# Tuning a minibinder against a HEPN domain protein

The target was a HEPN domain-containing protein from Campylobacterota, possibly a single domain of it. Its binding site combined helices with neighbouring loops.

Target sequence: MKTGLTLLCTMRGTKGKFCMNKSEIKNSTDMFLYKAIVDLNSAKYLLEAFNEDKIDIDIEKIYFELQQSAEKLLKSILSKHAIIFPKSHDIEQLVDICRLNGIVLTDDIEMLIELSDYAVEGRYSIIHDDLNESEKYIEIIEKLLKHA

Starting binder, 74 residues: SLREIADSMSDDETAEAQRAFFEANRRKEEGEEVEAAVSEITSPLALIVGRAAARVVESGDLDAFEEMHDILYN

Structure prediction before any mutation:
Amino acid sequence: MKTGLTLLCTMRGTKGKFCMNKSEIKNSTDMFLYKAIVDLNSAKYLLEAFNEDKIDIDIEKIYFELQQSAEKLLKSILSKHAIIFPKSHDIEQLVDICRLNGIVLTDDIEMLIELSDYAVEGRYSIIHDDLNESEKYIEIIEKLLKHA
Amino acid sequence: SLREIADSMSDDETAEAQRAFFEANRRKEEGEEVEAAVSEITSPLALIVGRAAARVVESGDLDAFEEMHDILYN
């Protein structure tokens, strides 16, 4: 089993939380992966606290953390394959680069493209303020983490 | 500052520096001379950033590595 990749902290009583020891970071692939996991866990904590009425939070802040996680995870994948990419916050662009280089991604990756709107200024439609969408994006990111 | 230099670089110059950072990490893991990672850089700006990146990799300083990673990719 590879150290520094998508490791579960524990399979019991922790709900399958992803974690990575910061001391195991050896390259940019590891750094992107570490930061993607941190952002995913931040989004999950915010969503859980919101659902439990512990905080008053704008749902778009959760989507921002999920966009950051997806972006960094795609960059980790590109880095793992030694593929150069621009400084980009556009998930669609990063997915296109992966595909142009023959990288096979999970089949629901297209749904993450909607998160790109949150990379710029963080001011997007309140009309789509649906907590069910947050959980769906979390599931897609976790599926990609397991695949990577 | 190094960040200001990196922010002023073109996409091609940024790619040169990123490539050197990646190569520096590969060389360190394989026990090769890390400084040689910058040997193919052609842009003066990319060379400045690439040399700094190689020194950070060689140092083994995780905090400096995180800062260099941020400079090159964000």

On the target, the site included helical K22, S28, M31, F32 and K35, and loop residues I25, N27 and A82 through K87. The binder faced it mainly with helices 2 and 5. All structures and binding effects here were computed, and none was measured. Each mutant was compared with the working design, the best one up to that point.

## E66Y

Binder E66, in helix 5, formed salt bridges with target K22 and K35 and lay against M31. Replacing it with tyrosine was expected to hurt badly. The mutant could not be placed reliably on the target, probably because a bulky, neutral ring cannot pair with lysines as a carboxylate does.

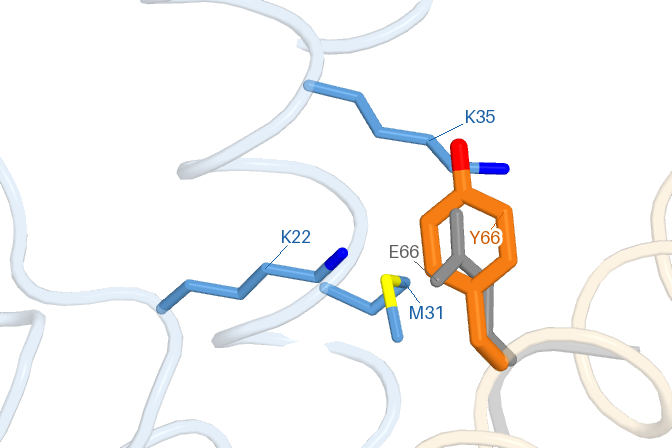
E66Y beside target K22, M31 and K35, with the old side chain in gray, the new one in orange and target residues in blue. Only one of the repeated predictions is pictured each time, with dashes for its possible hydrogen bonds; only those that persist from model to model count as bonds in the text.

## F22I

Binder F22, in helix 2, rested on target A82. With isoleucine there, the modelled interface improved. The new side chain only grazed target I84, so the contacts do not explain the gain. F22I entered the working design.

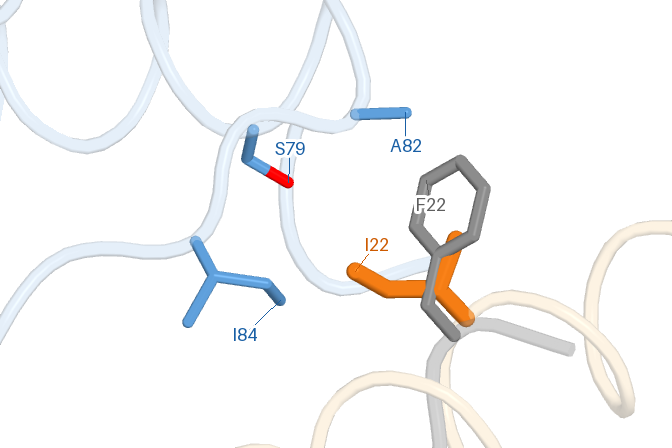
F22I with target S79, A82 and I84.

## L62Y

In helix 5, binder L62 sat against target K22 and I25. The tyrosine mutant ranked worse. It kept those neighbours and reached target M31, but binder E66 lost its salt bridge to K22. The added packing apparently did not repay the lost charge pair.

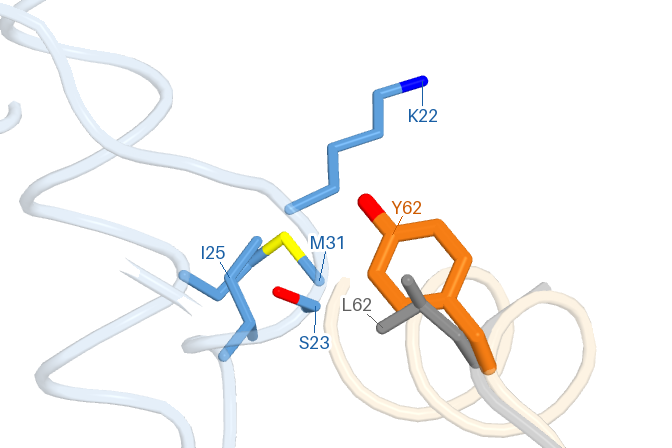
L62Y with target K22, S23, I25 and M31.

## A15K, R19L, L72P and N74L

In binder helix 2, A15 brushed target I84 and R19 leaned on it, while L72 and N74, at the chain's end, skimmed target K87. Together, these replacements made the modelled interface deteriorate sharply. No dependable pose emerged. Proline may have disturbed helix 5, but no single change can be blamed.

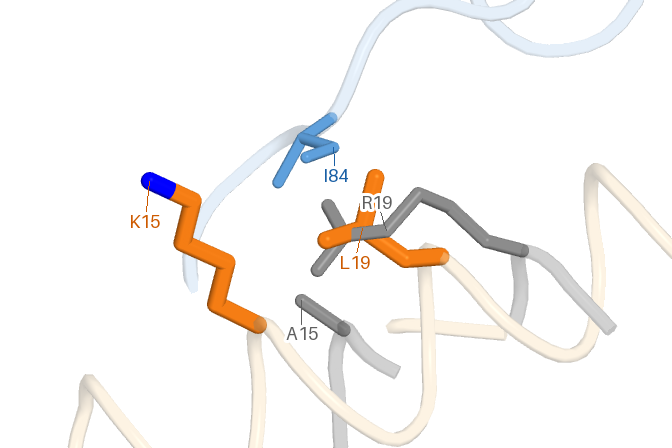
R19L and A15K near target I84.

## F21Y

Binder F21, in helix 2, made glancing contact with target S28. Adding a hydroxyl gave a mutant that ranked far worse. Tyrosine pressed against S28, while binder H69 lost its hydrogen bond to that serine and binder Y73 lost its contact with it. The hydroxyl may have crowded this spot.

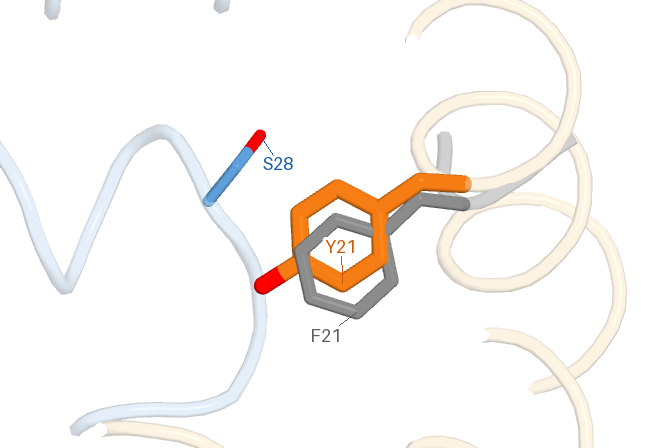
F21Y beside target S28.

## E66N

Asparagine replaced the binder glutamate that bridged target K22 and K35. This was expected to hurt. N66 still met M31 and hydrogen-bonded to K35, but both salt bridges were gone, suggesting that a short, neutral amide was only a partial substitute.

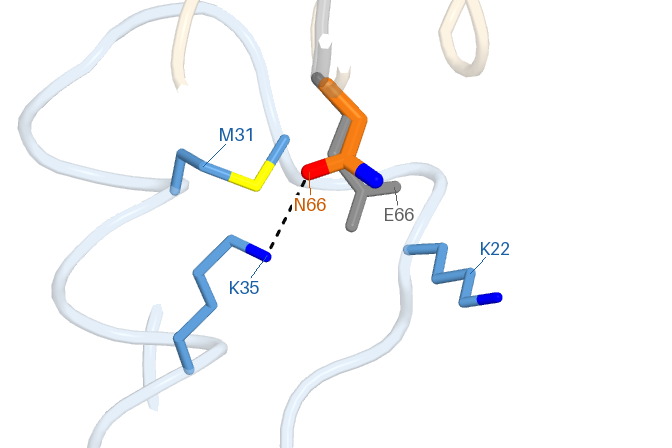
E66N with target K22, M31 and K35.

## Y73Q

Binder Y73, in helix 5, lay across target S28, F32 and F85. With glutamine, the modelled interface deteriorated greatly. Only the F32 contact remained, and binder F65 shifted from target I25 to S28. A broad ring probably covered the target's phenylalanines better than a slim polar chain.

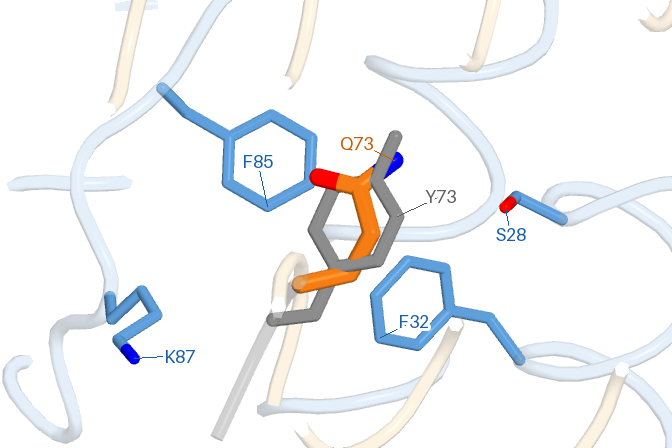
Y73Q with target S28, F32, F85 and K87.

## D7Y, Q18E, F65M and E66D

Binder D7, in helix 1, lightly touched target K87, and Q18, in helix 2, grazed I84 and F85. In helix 5, F65 covered target I25, N27 and M31, beside the lysine-bridging E66. The combined mutant ranked far worse and had no trustworthy pose. Aspartate kept the charge but may have lacked the reach, although the other replacements cloud that reading.

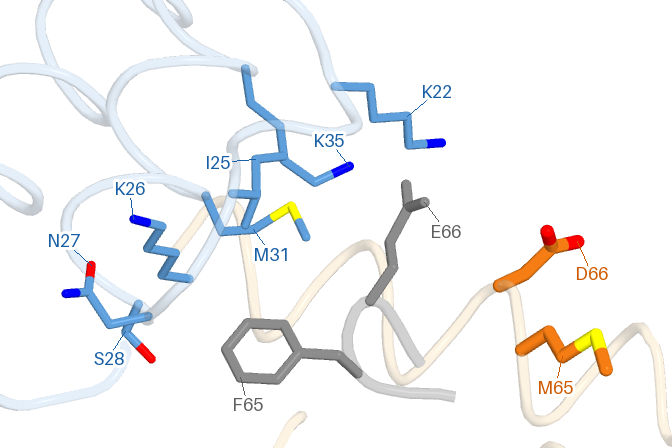
F65M and E66D, laid onto the earlier design's pose, with target K22, I25, N27, M31 and K35.

## A15T, L62V, F65H and E66Q

Binder A15 brushed target I84, while L62, F65 and E66 together covered target K22, I25, N27, M31 and K35. Replacing all four was expected to hurt severely. The complex could not be modelled with confidence, plausibly because helix 5 gave up hydrophobic surface and charge at once.

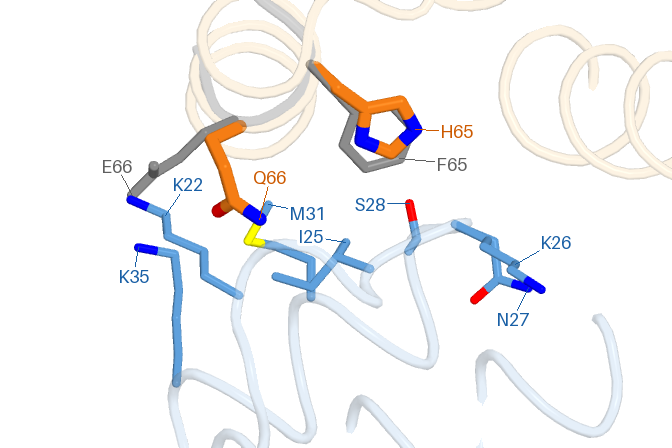
F65H and E66Q, laid onto the earlier design's pose, with target K22, I25, N27, M31 and K35.

## E66W

Tryptophan took the place of binder E66, the partner of target K22 and K35. The mutant ranked far worse, and its placement was uncertain. As with tyrosine, a large uncharged ring seemed ill suited to the lysines.

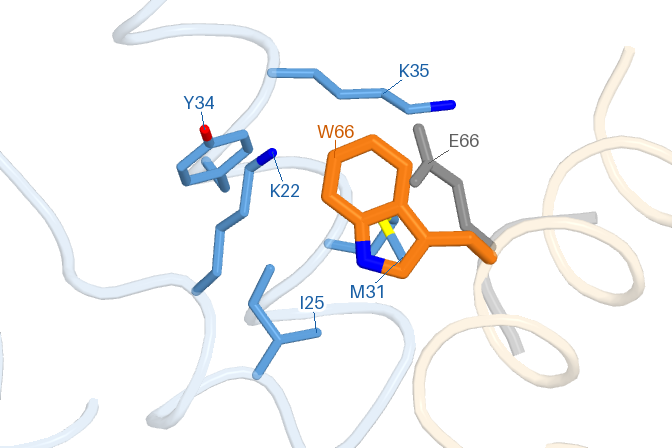
E66W with target K22, I25, M31, Y34 and K35.

## D7T, R19E, E29R and Y73Q

Binder D7 skimmed target K87, R19 leaned on I84, E29 in helix 2 hydrogen-bonded to N27, and Y73 covered S28, F32 and F85. After these replacements the modelled interface deteriorated drastically, leaving no credible pose. Y73Q had been costly alone, so the effect of the two charge reversals remained unknown.

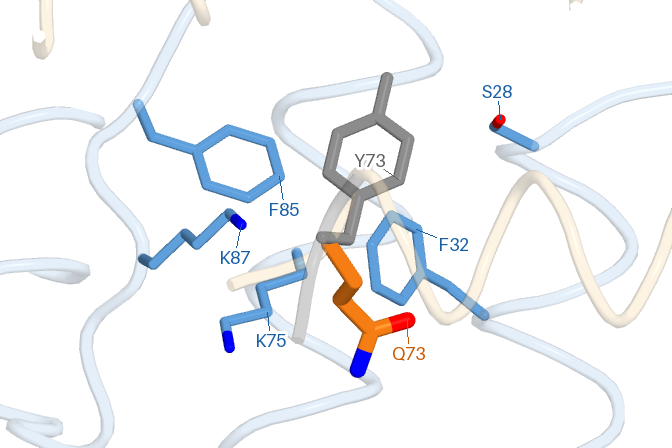
Y73Q, laid onto the earlier design's pose, with target S28, F32, K75, F85 and K87.

## Y73L

Leucine replaced the binder tyrosine spanning target S28, F32 and F85, a change expected to hurt greatly. Like glutamine, it reached only F32, and binder F65 again left target I25. Hydrophobicity alone seemed insufficient without the ring's size and shape.

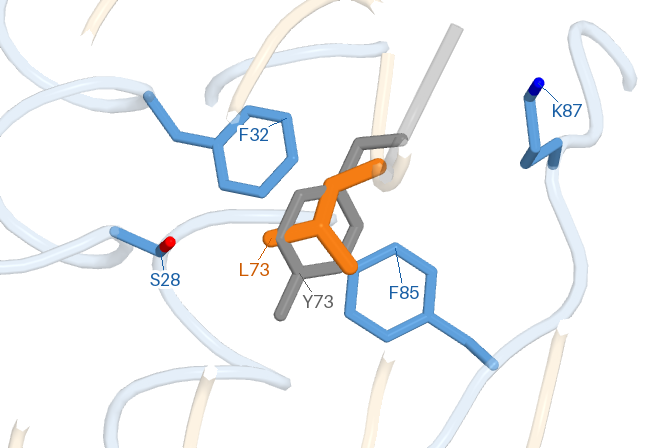
Y73L with target S28, F32, F85 and K87.

## H69S

Binder H69, in helix 5, hydrogen-bonded to target S28 and nestled against M31 and F32. The serine mutant ranked far worse. It scarcely reached S28 and M31, and binder Y73 also lost S28. Binder D7 gained a salt bridge to target K87, and binder Q18 engaged I84 and the F85 backbone, but these gains apparently could not offset the space left by the ring.

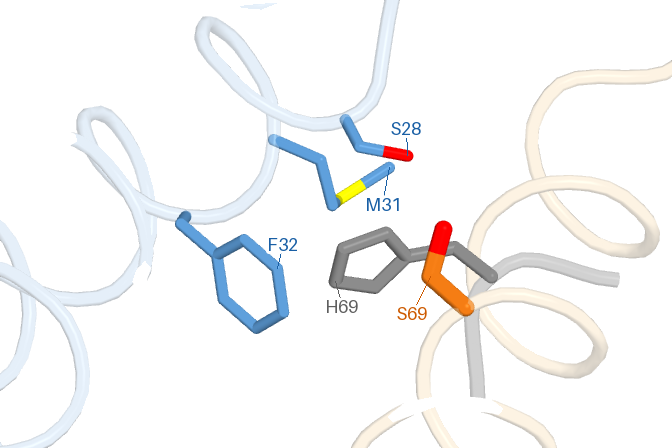
H69S with target S28, M31 and F32.

## E66P

Binder E66, held between target K22 and K35, became proline. The modelled interface deteriorated severely, with no reliable arrangement of the chains. Proline removed the charge and, lacking a backbone NH, probably also strained helix 5.

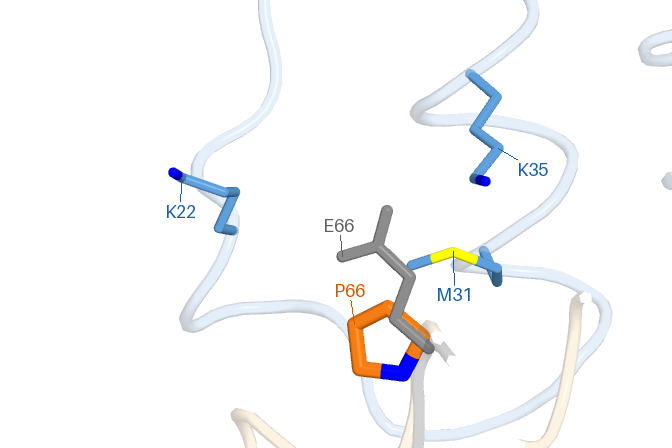
E66P with target K22, M31 and K35.

## N25E

Binder N25, in helix 2, rested against target N27. Glutamate there was expected to help. It kept that contact, reached target S28, and hydrogen-bonded to both the serine's backbone and its side chain. Binder H69 lost its own bond to S28, Y73 lost contact with it, and F65 moved from target I25 to S28. The longer, charged acceptor probably served the serine well enough to outweigh these losses. N25E joined the working design.

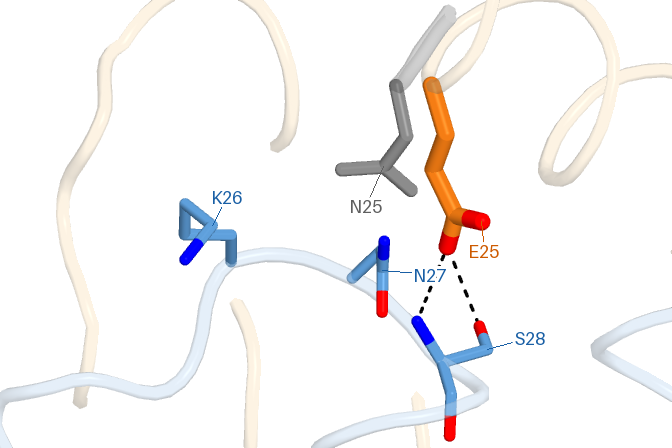
N25E with target K26, N27 and S28.

## R19N, E29M, H69D and Y73L

Binder R19 lay on target I84, and E29 now only brushed N27. H69 covered target S28, M31 and F32, and Y73 covered F32 and F85. This mutant ranked far worse. Those contacts persisted, with new hydrogen bonds from D69 to target S28 and from the L73 backbone to target K75, and binder N74 reached F32. The contacts thus explain little, though losing both rings beside a hydrophobic patch was a plausible cause.

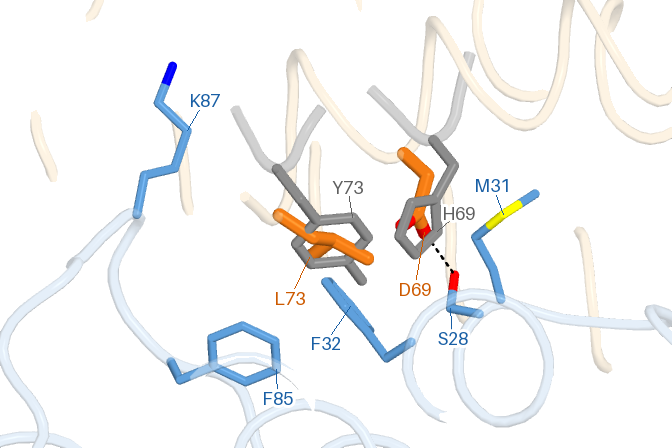
Y73L and H69D with target S28, M31, F32, F85 and K87.

## E25H

Binder E25 touched target N27 and hydrogen-bonded to S28. With histidine, the modelled interface deteriorated. H25 kept N27 but bonded to the target K26 backbone instead. Binder H69 regained its bond to S28, and F65 returned from S28 to target I25. Glutamate's direct hold on the serine appeared to be the more valuable arrangement.

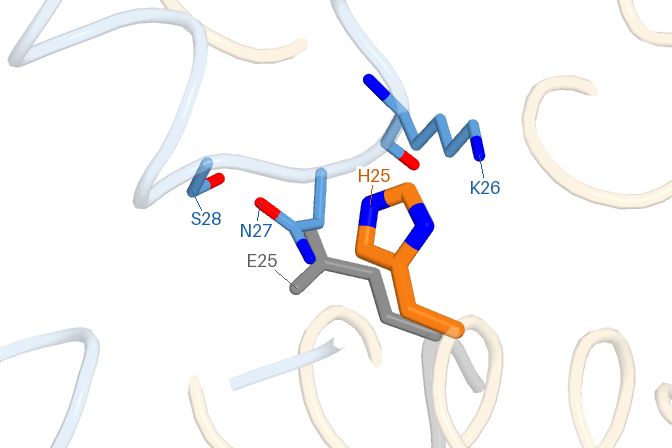
E25H with target K26, N27 and S28.

## T14Y, I22M, I48R and H69F

In binder helix 2, T14 grazed target K87 and I22 grazed A82 and I84. Binder I48, in helix 4, had no consistent target contact, and H69 covered target S28, M31 and F32. Together, the replacements were expected to help.

Y14 settled against target K87, M22 stretched along A82, I83, I84 and F85, and F69 added K35 to the histidine's neighbours. R48 still had no stable partner. Binder Q18 also engaged target I84 and hydrogen-bonded to the F85 backbone. Fuller coverage of the loop and hydrophobic patch probably contributed, but no replacement was tested alone. All four were kept.

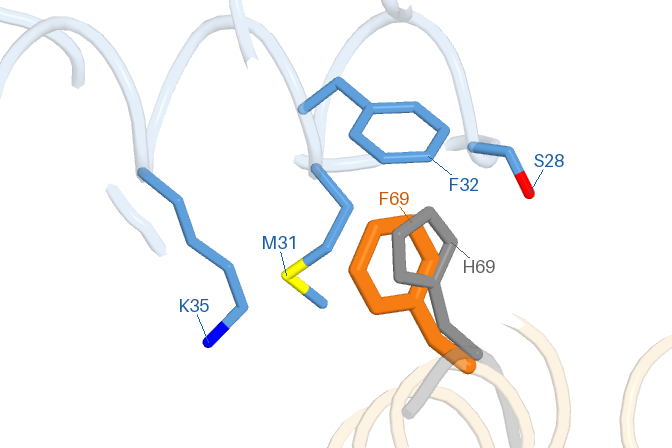
H69F with target S28, M31, F32 and K35.

## The resulting design

That mutant was the best overall. It ranked far better than the start and had a confidently predicted interface. Relative to the starting binder, it carried T14Y, F22M, N25E, I48R and H69F.

Final sequence: SLREIADSMSDDEYAEAQRAFMEAERRKEEGEEVEAAVSEITSPLALRVGRAAARVVESGDLDAFEEMFDILYN

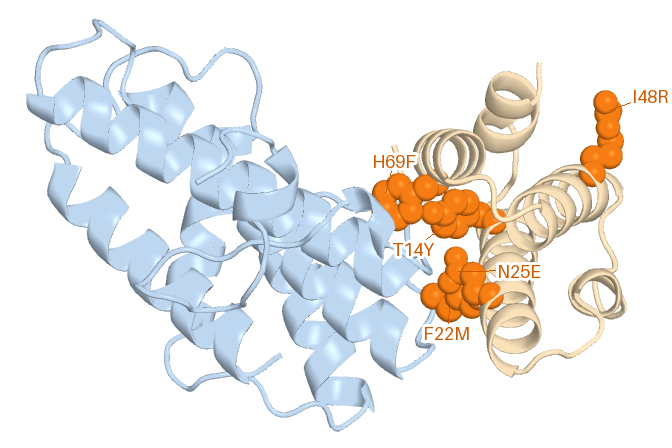
The final complex, with the target in pale blue, the binder in pale orange and side chains that differ from the start as orange spheres.

## What this target wants from a binder

On binder helix 5, the predictions favored glutamate at 66 between target K22 and K35, a ring at 69 over M31 and F32, and tyrosine at 73 across F32 and F85. L62 and F65 completed this face, although F65 was never varied alone.

On binder helix 2, they favored glutamate at 25, hydrogen-bonding to target S28. Y14, Q18, R19 and M22 lined the target loop from A82 to K87, with support only as a group.

The predictions argued against uncharged residues at binder position 66, smaller side chains at 69 or 73, histidine at 25, and tyrosine at 21 or 62. Those tyrosines added packing while existing polar interactions disappeared, so a new contact had to be weighed against what its neighbours lost.